An aspartate at the end of a helix marked one edge of this site, offering both a negative charge and a hydrogen-bond partner. It belonged to the target, an anti-sigma factor antagonist from Mycobacteriaceae, and the binder facing it was a 126-residue nanobody.

Target sequence: MNLILDLDATARSATLRIDGDLDFATTRELTATVTELLRDQPALRHLHLDFADLTFCDSVGLSGLLLVRRRTARVGIQLHLANRPGHLERILDVTGILEHLTSRPEVTTRRGPGQADEGTG

Starting nanobody: QVQLVESGGGSVQAGGSLRLSCAASGNISSIKIMGWFRQAPGKEREGVAALSTNIGLKYYADSVKGRFTVSLDNAKNTVYLQMNSLKPEDTALYYCAARSRSSLLGLLDPGFYDYWGQGTQVTVSA

The two are predicted to dock like this:
Amino acid sequence: MNLILDLDATARSATLRIDGDLDFATTRELTATVTELLRDQPALRHLHLDFADLTFCDSVGLSGLLLVRRRTARVGIQLHLANRPGHLERILDVTGILEHLTSRPEVTTRRGPGQADEGTG
Amino acid sequence: QVQLVESGGGSVQAGGSLRLSCAASGNISSIKIMGWFRQAPGKEREGVAALSTNIGLKYYADSVKGRFTVSLDNAKNTVYLQMNSLKPEDTALYYCAARSRSSLLGLLDPGFYDYWGQGTQVTVSA
């Protein structure tokens, strides 16, 4: 799997283009990249996953997307799933998780990394 | 200690292609990110492309997107820069660099890199 990063500081946006399979062998690369990206870009407001070149996604890959959603939501970053191929659309439809993955984070966090928890969610 | 040796530089006409290689040796297990940089006469050294060795991430300068591709051969501990659709503006001394930090800060910033090669000249004629 290849991940190609594009940063747009003006838009406070990052795009990760996923080229290849998202499965048991490759999901950690995606989740580790997102972890590093969120740590290193604290001003980020939008993360786009670009699936135009995605060839395969299994249940481990879906679990990776759920983890990405959890991590972006914790810091108030909107996750976008762009250019989804038909095989990914079908899996997301069958599992019913697309709306969850792309929902707005709740207006409960204005904290960045390292800010103390205020208890408002 | 890490040593980096570039090769594959040369002269080519505009629109042509070249492939640069960077062979890494020494304590290479500690390297997390490798990058390509270039310096034209009278200009500051600038980042061209970067590659994470452990998470497969690639990053490109805007000026080379769609024309240059970075890749890694783990078996040979060699990073490549495939340069297509070359322009006279690509003429520079090209350096391979490596660092042990996995952070995604300063992927194209020379100040974030610990090890450097000697450089290989690329000349693109009009």
């Amino acid at each position: 799997m290849n991940l190609i990063l594009d940063l747009d500081a003006t838009a406070r946006s990052a795009t990760l283009r996923i080229d290849g399979d998202l499965d048991f062998a490759t999901t950690r690369e995606l989740t580790a990249t997102v972890t590093e990206l969120l740590r290193d870009q604290p001003a980020l407001r939008h993360l786009h996953l670009d699936f135009a070149d995605l060839t395969f996604c299994d249940s481990v890959g879906l679990s990776g997307l759920l983890l990405v959603r959890r991590r972006t939501a914790r810091v108030g970053i909107q996750l976008h799933l762009a250019n989804r191929p038909g095989h990914l659309e079908r899996i997301l439809d069958v599992t019913g998780i697309l709306e969850h993955l792309t929902s707005r984070p709740e207006v409960t966090t204005r904290r960045g990394p390292g800010q103390a928890d205020e208890g408002t969610g | 200690q890490v040593q980096l040796v570039e090769s594959g530089g040369g002269s080519v006409q505009a629109g042509g292609s070249l492939r640069l290689s960077c062979a890494a040796s020494g304590n290479i297990s500690s390297i997390k990110i490798m990058g390509w940089f270039r310096q034209a006469p009278g200009k500051e050294r600038e980042g061209v492309a970067a590659l994470s060795t452990n998470i497969g991430l690639k990053y490109y300068a805007d000026s080379v997107k769609g024309r240059f591709t970075v890749s890694l051969d783990n078996a040979k501990n060699t990073v490549y820069l495939q340069m297509n659709s070359l322009k006279p503006e690509d003429t520079a001394l090209y350096y391979c660099a490596a660092r042990s930090r996995s952070s995604l800060l300063g992927l194209l910033d020379p100040g974030f890199y610990d090890y450097w090669g000697q450089g290989t000249q690329v000349t693109v004629s009009a």

All structures and effects on binding came from computation, with nothing measured. Numbering runs sequentially along each chain and follows no antibody scheme.

That aspartate was the target's D40, and the nanobody's CDR3 loop met it through S103, L104 and L105. CDR2 lay along the target's first strand, where binder G56 and K58 made backbone hydrogen bonds. In the framework, K65 formed a salt bridge with target D6. Every change below was made to the nanobody, and the starting design was the first running best.

## Trial 1: Position 104

Once L to V at position 104 was made, the predicted interaction weakened. In CDR3, leucine had rested against target E36 and L37. Valine kept L37 and the backbone hydrogen bond to D40, and leaned on D40 too, but lost E36. Binder L57 also slipped off target L3. The shorter side chain probably lacked the necessary reach.

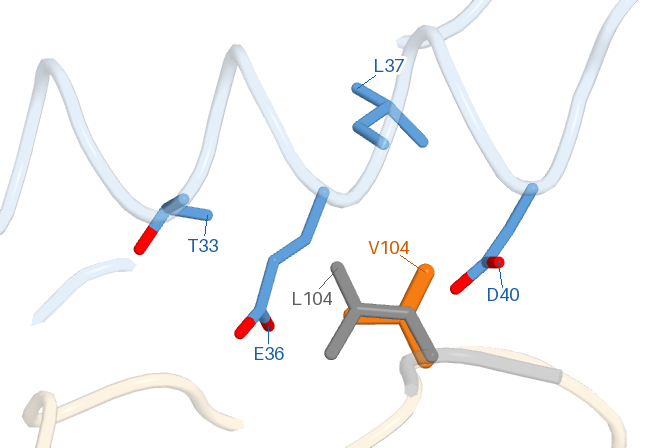
L to V at position 104 beside target T33, E36, L37 and D40, with the old side chain gray, the new one orange and target residues blue. Only one of the repeated predictions is pictured each time, with dashes for its possible hydrogen bonds; the text follows the consensus of the predictions, so the two can differ.

## Trial 2: Position 107

The variant with L to F at position 107 was predicted to bind less tightly than the running best. This CDR3 leucine had only grazed target L5, and phenylalanine found no lasting contact. Binder L57 gained target T33, but S103 lost its hydrogen bond to D40, hinting that the ring disturbed the loop.

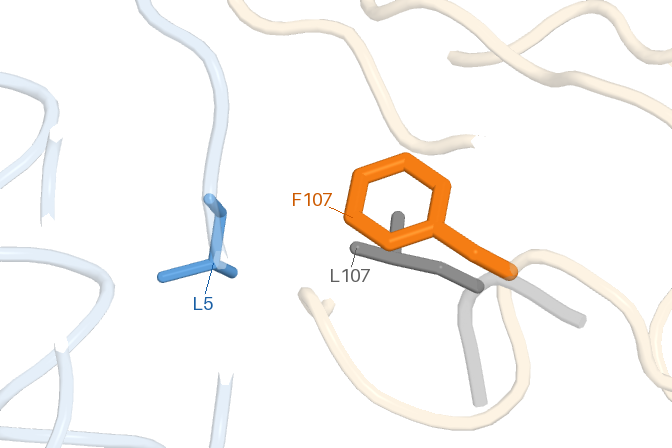
L to F at position 107, with target L5.

## Trial 3: Positions 55 and 105

For I to V at position 55 with L to Y at 105, the takeaway was poorer predicted binding. The original residues had sat against target T33 and D40, respectively. The variant could not be placed reliably on the target, leaving no contacts to show which change was responsible.

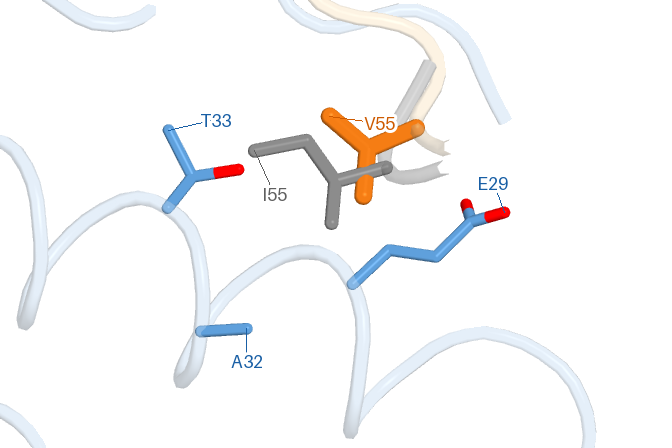
I to V at position 55, near target E29, A32 and T33.

## Trial 4: Position 104

The effect of L to N at position 104 was a large drop in predicted binding. Leucine's contacts with target E36 and L37 gave way to a model with no trustworthy binding arrangement. Asparagine is similar in size but polar, so this spot probably needed a hydrophobic side chain.

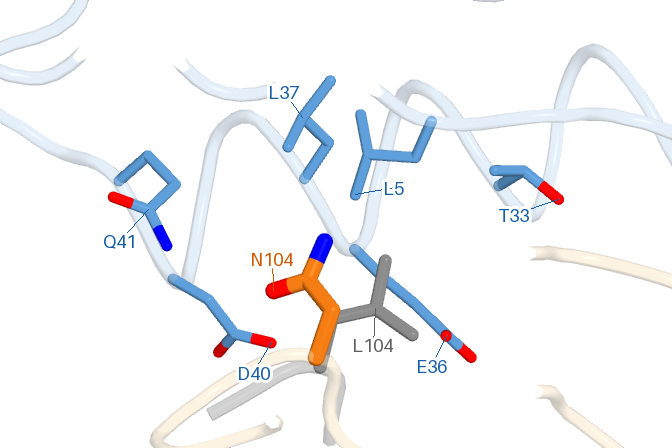
L to N at position 104, among target L5, T33, E36, L37, D40 and Q41.

## Trial 5: Position 55

Changing I to L at position 55 appeared to improve binding in the model. This CDR2 isoleucine had pressed on target T33, whereas leucine lightly brushed L3, E29, A32 and T33. Branching farther from the backbone may have suited the helix surface, though such faint contacts explained little. This became the running best.

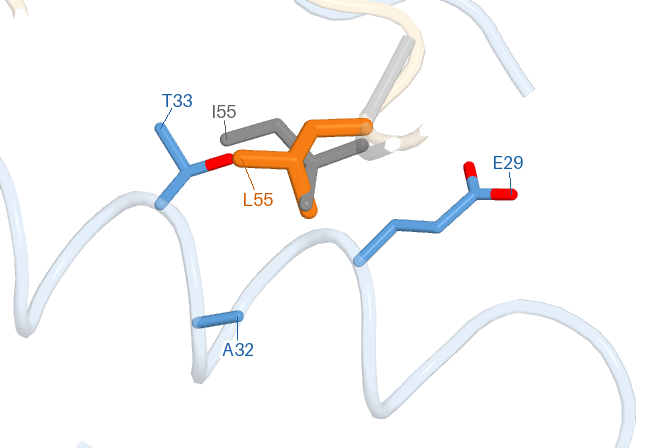
I to L at position 55, with target E29, A32 and T33.

## Trial 6: Position 52

With S to R at position 52, the modelled interaction was undermined. The CDR2 serine had made no persistent contact. Arginine formed a salt bridge with target E36, and binder L55 settled against E29. These gains did not explain the setback, but they showed that a new salt bridge need not improve a design.

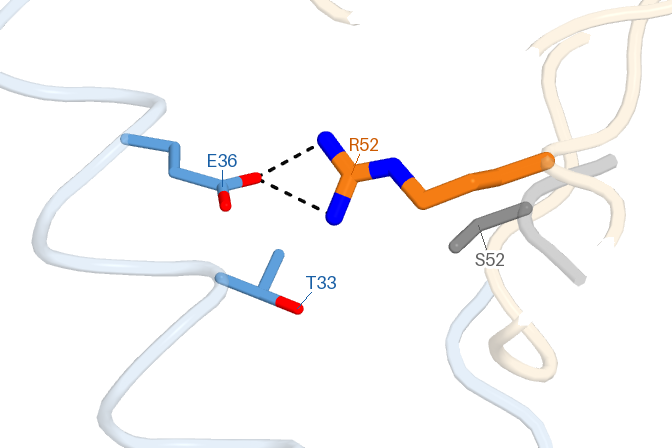
S to R at position 52, with target T33 and E36.

## Trial 7: Position 32

The variant with K to A at position 32 was expected to bind about as tightly as the running best. Neither residue at this CDR1 position engaged the target consistently, so there was apparently little to lose. The change was not adopted in this trial.

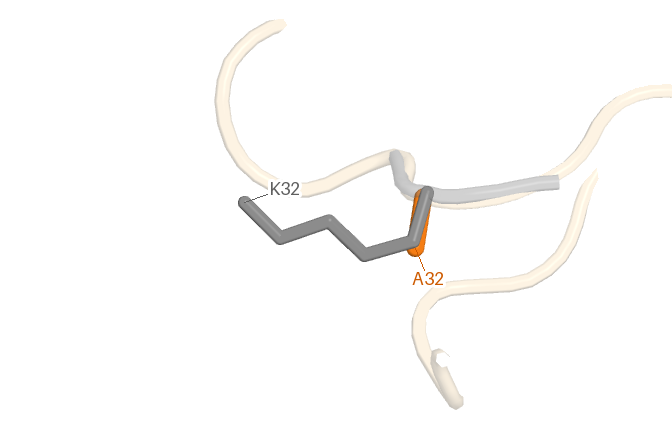
K to A at position 32, with no target residue near enough to draw.

## Trial 8: Positions 52, 56 and 105

S to R at position 52, G to N at 56 and L to R at 105 together gave better predicted binding. R52 again paired with target E36. N56 kept glycine's backbone bond to L3 and added hydrogen bonds to E29 and the M1 backbone. R105 lay against D40 as leucine had, now with a complementary charge. Elsewhere, binder L57 gained T33, while S103 lost its bond to D40.

Since R52 alone had hurt, its companions probably mattered, but their contributions could not be separated. All three entered the running best.

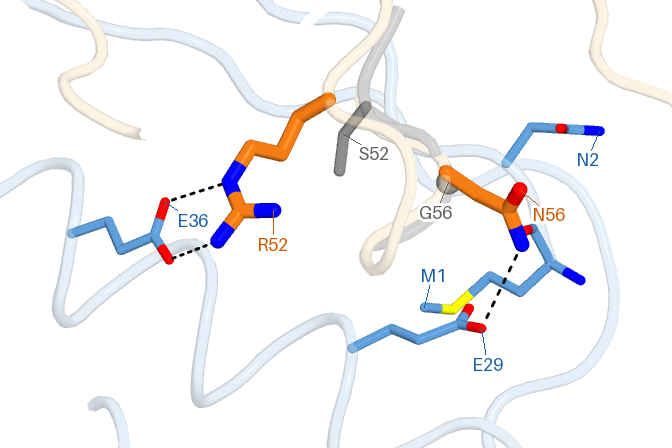
G to N at position 56 and S to R at 52, with target M1, N2, E29 and E36.

## Trial 9: Positions 55, 57 and 103

The effect of L to P at position 55, L to D at 57 and S to A at 103 was a steep fall in predicted binding. L55 had covered target A32 and T33, L57 had covered L3 and T33, and S103 had skimmed R39 and D40. No dependable complex emerged. Proline's rigid backbone and aspartate's charge in a hydrophobic spot were both plausible causes.

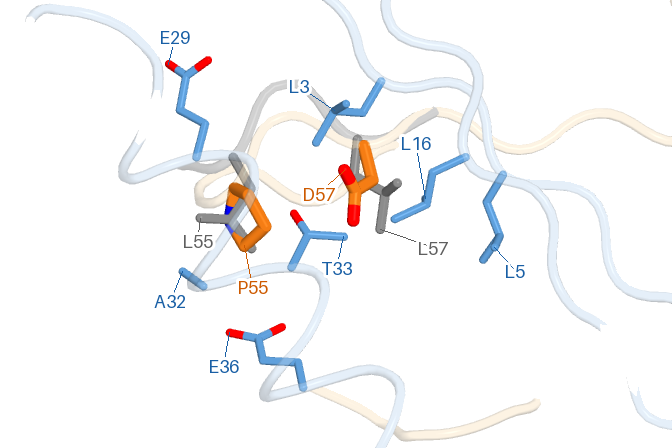
L to P at position 55 and L to D at 57, overlaid on the earlier design's pose, with target L3, L5, L16, E29, A32, T33 and E36.

## Trial 10: Positions 102 and 105

S to N at position 102 with R to E at 105 appeared to impair modelled binding severely. N102 kept serine's faint contacts with target R39 and D40 but not E36, and binder N56 lost its bond to E29. E105 still lay against D40, putting two negative charges together. Repulsion was a likely culprit, although neither change was tested alone.

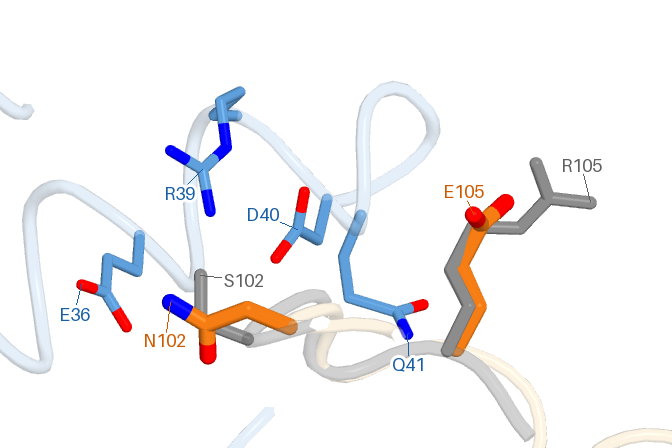
R to E at position 105 and S to N at 102, with target E36, R39, D40 and Q41.

## Trial 11: Position 57

Once L to F at position 57 was made, the predicted interaction was much weaker. Leucine had bridged target L3 on the strand and T33 on the helix. Phenylalanine kept T33 but traded L3 for L5, while binder L55 picked up E29. Both side chains are hydrophobic, so the ring's size or shape was probably at fault.

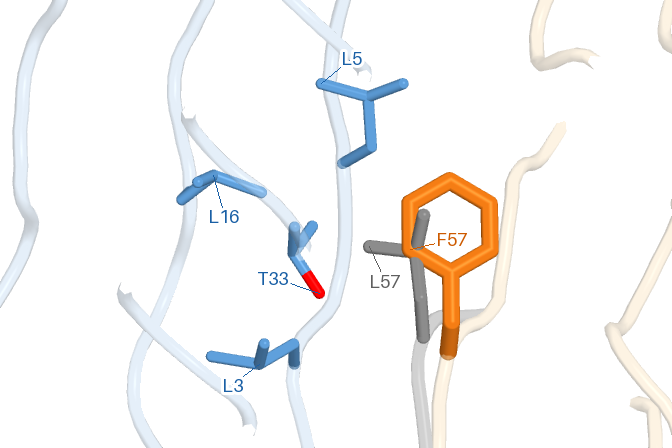
L to F at position 57, among target L3, L5, L16 and T33.

## Trial 12: Position 28

The variant with I to T at position 28 roughly matched the running best in predicted binding. This CDR1 position had no regular contact with the target before or after, which probably explained the indifference. Isoleucine stayed.

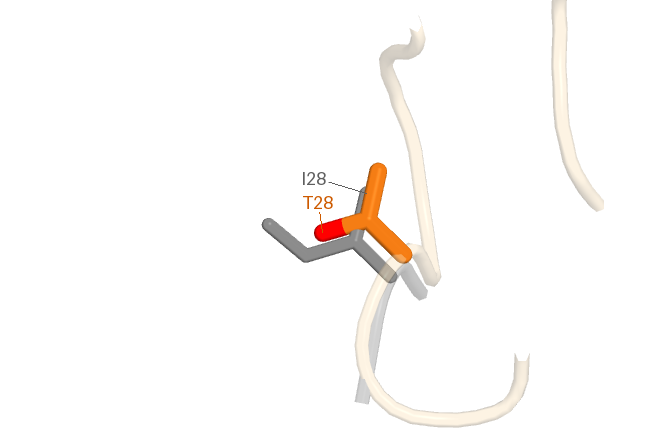
I to T at position 28, with no target residue within drawing range.

## Trial 13: Position 107

For L to Y at position 107, the verdict was far poorer predicted binding. Tyrosine made firmer contact with target L5 than leucine had, but binder R105 came away from D40. As with phenylalanine, a ring here cost a CDR3 contact with D40, suggesting that extra bulk displaced the loop.

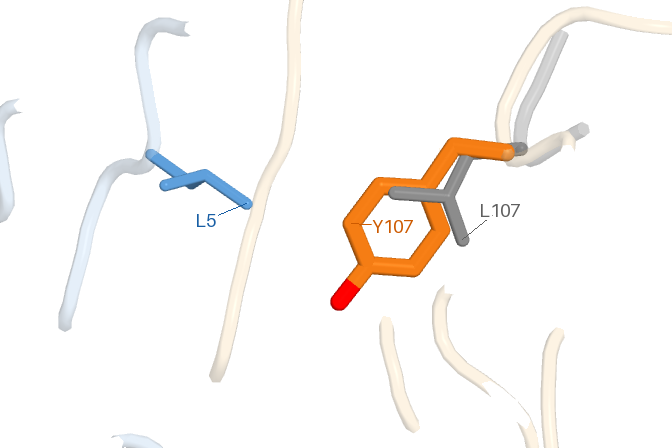
L to Y at position 107, beside target L5.

## Trial 14: Positions 54, 55 and 57

N to Q at position 54, L to W at 55 and L to F at 57 sharply reduced predicted binding. Q54 lost asparagine's light touch on target E29, W55 swapped T33 for E29, and F57 again swapped L3 for L5. Binder N56 gained N2 and now bonded E29 through a backbone contact. F57 alone had been very damaging, so the other changes were hard to judge.

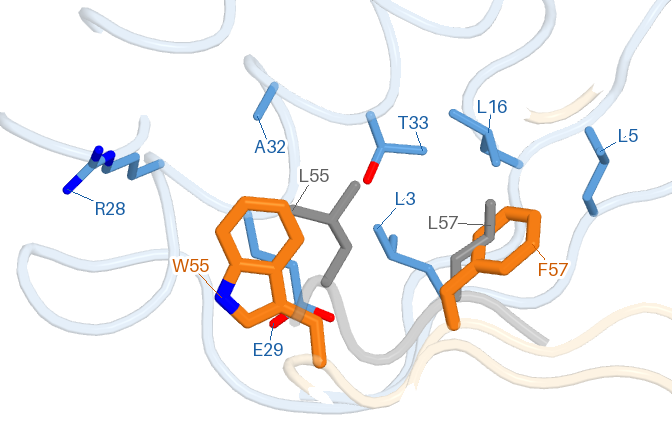
L to F at position 57 and L to W at 55, with target L3, L5, L16, R28, E29, A32 and T33.

## Trial 15: Positions 56 and 58

N to F at position 56 with K to Q at 58 appeared to impair binding in the model. The backbone bonds to the strand survived, but F56 could not reproduce asparagine's hydrogen bonds to target M1 and E29. Q58 exchanged lysine's bond to N2 for contact with I4. Binder L57 lost L3, and L55 gained E29. The missing polar contacts may have mattered, though neither change was isolated.

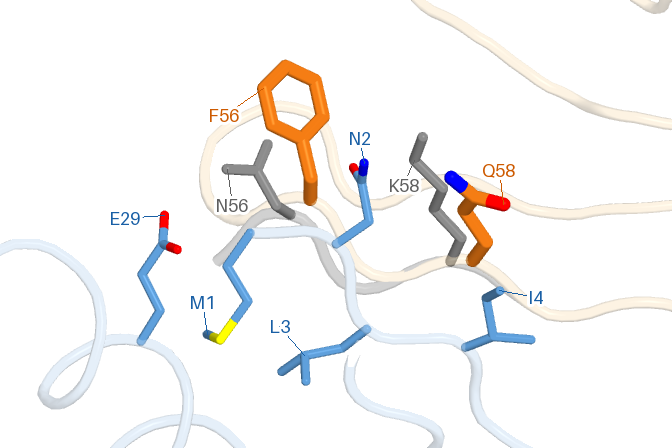
K to Q at position 58 and N to F at 56, with target M1, N2, L3, I4 and E29.

## Trial 16: Position 55

With L to Y at position 55, the predicted interaction weakened. Like tryptophan, tyrosine lay on target E29 and A32 instead of A32 and T33. Binder R52 gained a hydrogen bond to T33 and N56 gained contact with N2, but N56 lost its bond to E29. The ring may have crowded that neighboring interaction.

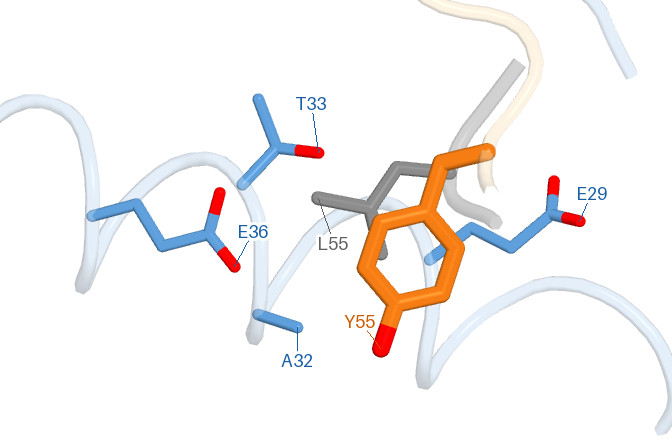
L to Y at position 55, with target E29, A32, T33 and E36.

## Trial 17: Positions 32 and 58

The variant with K to A at position 32 and K to M at 58 was predicted to bind more tightly than the running best. Position 32 still stayed clear of the target. M58 kept the backbone bonds to target L3 and L5 and rested against N2, to which lysine had hydrogen-bonded. Binder N56 lost its bond to M1.

A32 had been neutral earlier, so methionine was the likelier source of the gain, perhaps because an uncharged chain sat more comfortably against the strand. Both changes joined the running best.

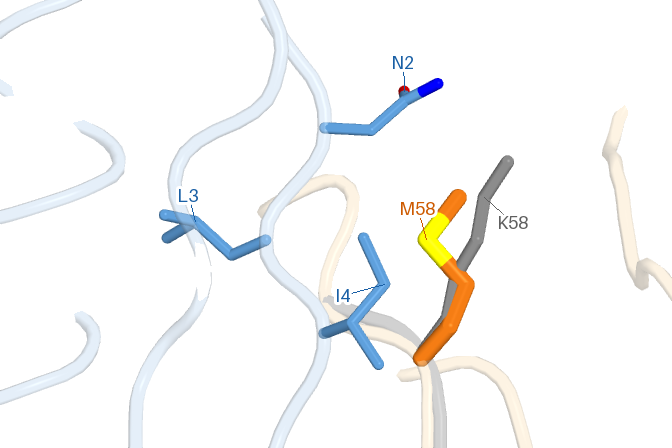
K to M at position 58, with target N2, L3 and I4.

## Trial 18: Positions 59, 103 and 105

After Y to M at position 59, S to D at 103 and R to K at 105, predicted binding held about steady. M59 kept target L7 but lost tyrosine's contacts with L5 and D6. D103, like serine, only skimmed R39 and D40, and K105 kept a positive charge against D40. Binder L55 lost A32, and L104 stopped leaning on D40. The contacts did not explain why these losses cost so little, and the changes were not kept.

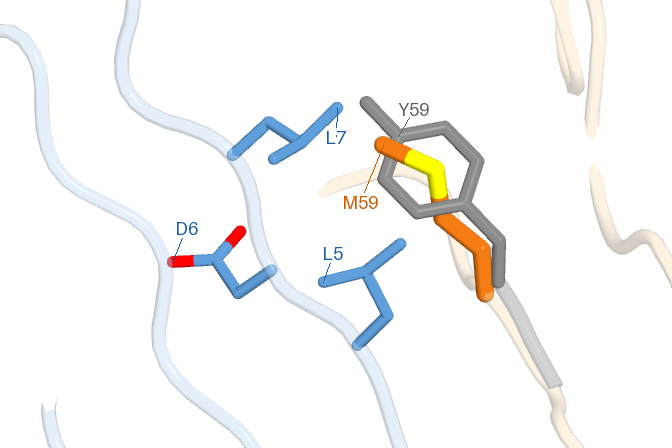
Y to M at position 59, with target L5, D6 and L7.

## What the target wanted

The best design came from trial 17 and carried A32, R52, L55, N56, M58 and R105. Its modelled interface was confident, and its predicted binding was far better than at the start.

Final nanobody: QVQLVESGGGSVQAGGSLRLSCAASGNISSIAIMGWFRQAPGKEREGVAALRTNLNLMYYADSVKGRFTVSLDNAKNTVYLQMNSLKPEDTALYYCAARSRSSLRGLLDPGFYDYWGQGTQVTVSA

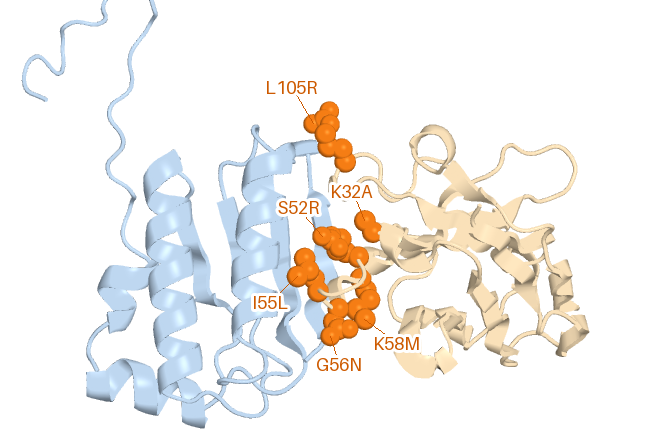
The final complex, with the target pale blue, the binder pale orange and side chains that differ from the start as orange spheres.

The predictions favored a CDR2 that paired its backbone with the target's first strand through positions 56 and 58. Asparagine at 56 also reached target E29, and methionine at 58 lay against N2. Binder Y59, Y60 and K65 continued the interface along the strand.

Along the helix, they favored leucines: binder L55 against target A32 and T33, L57 between L3 and T33, and L104 against E36, L37 and D40. Positive residues faced the acids, with R52 at E36 and arginine, or perhaps lysine, at 105 beside D40, though R52 succeeded only alongside other changes.

The predictions argued against aromatic rings at binder positions 55, 57 and 107, a shorter or polar side chain at 104, and probably a negative charge at 105.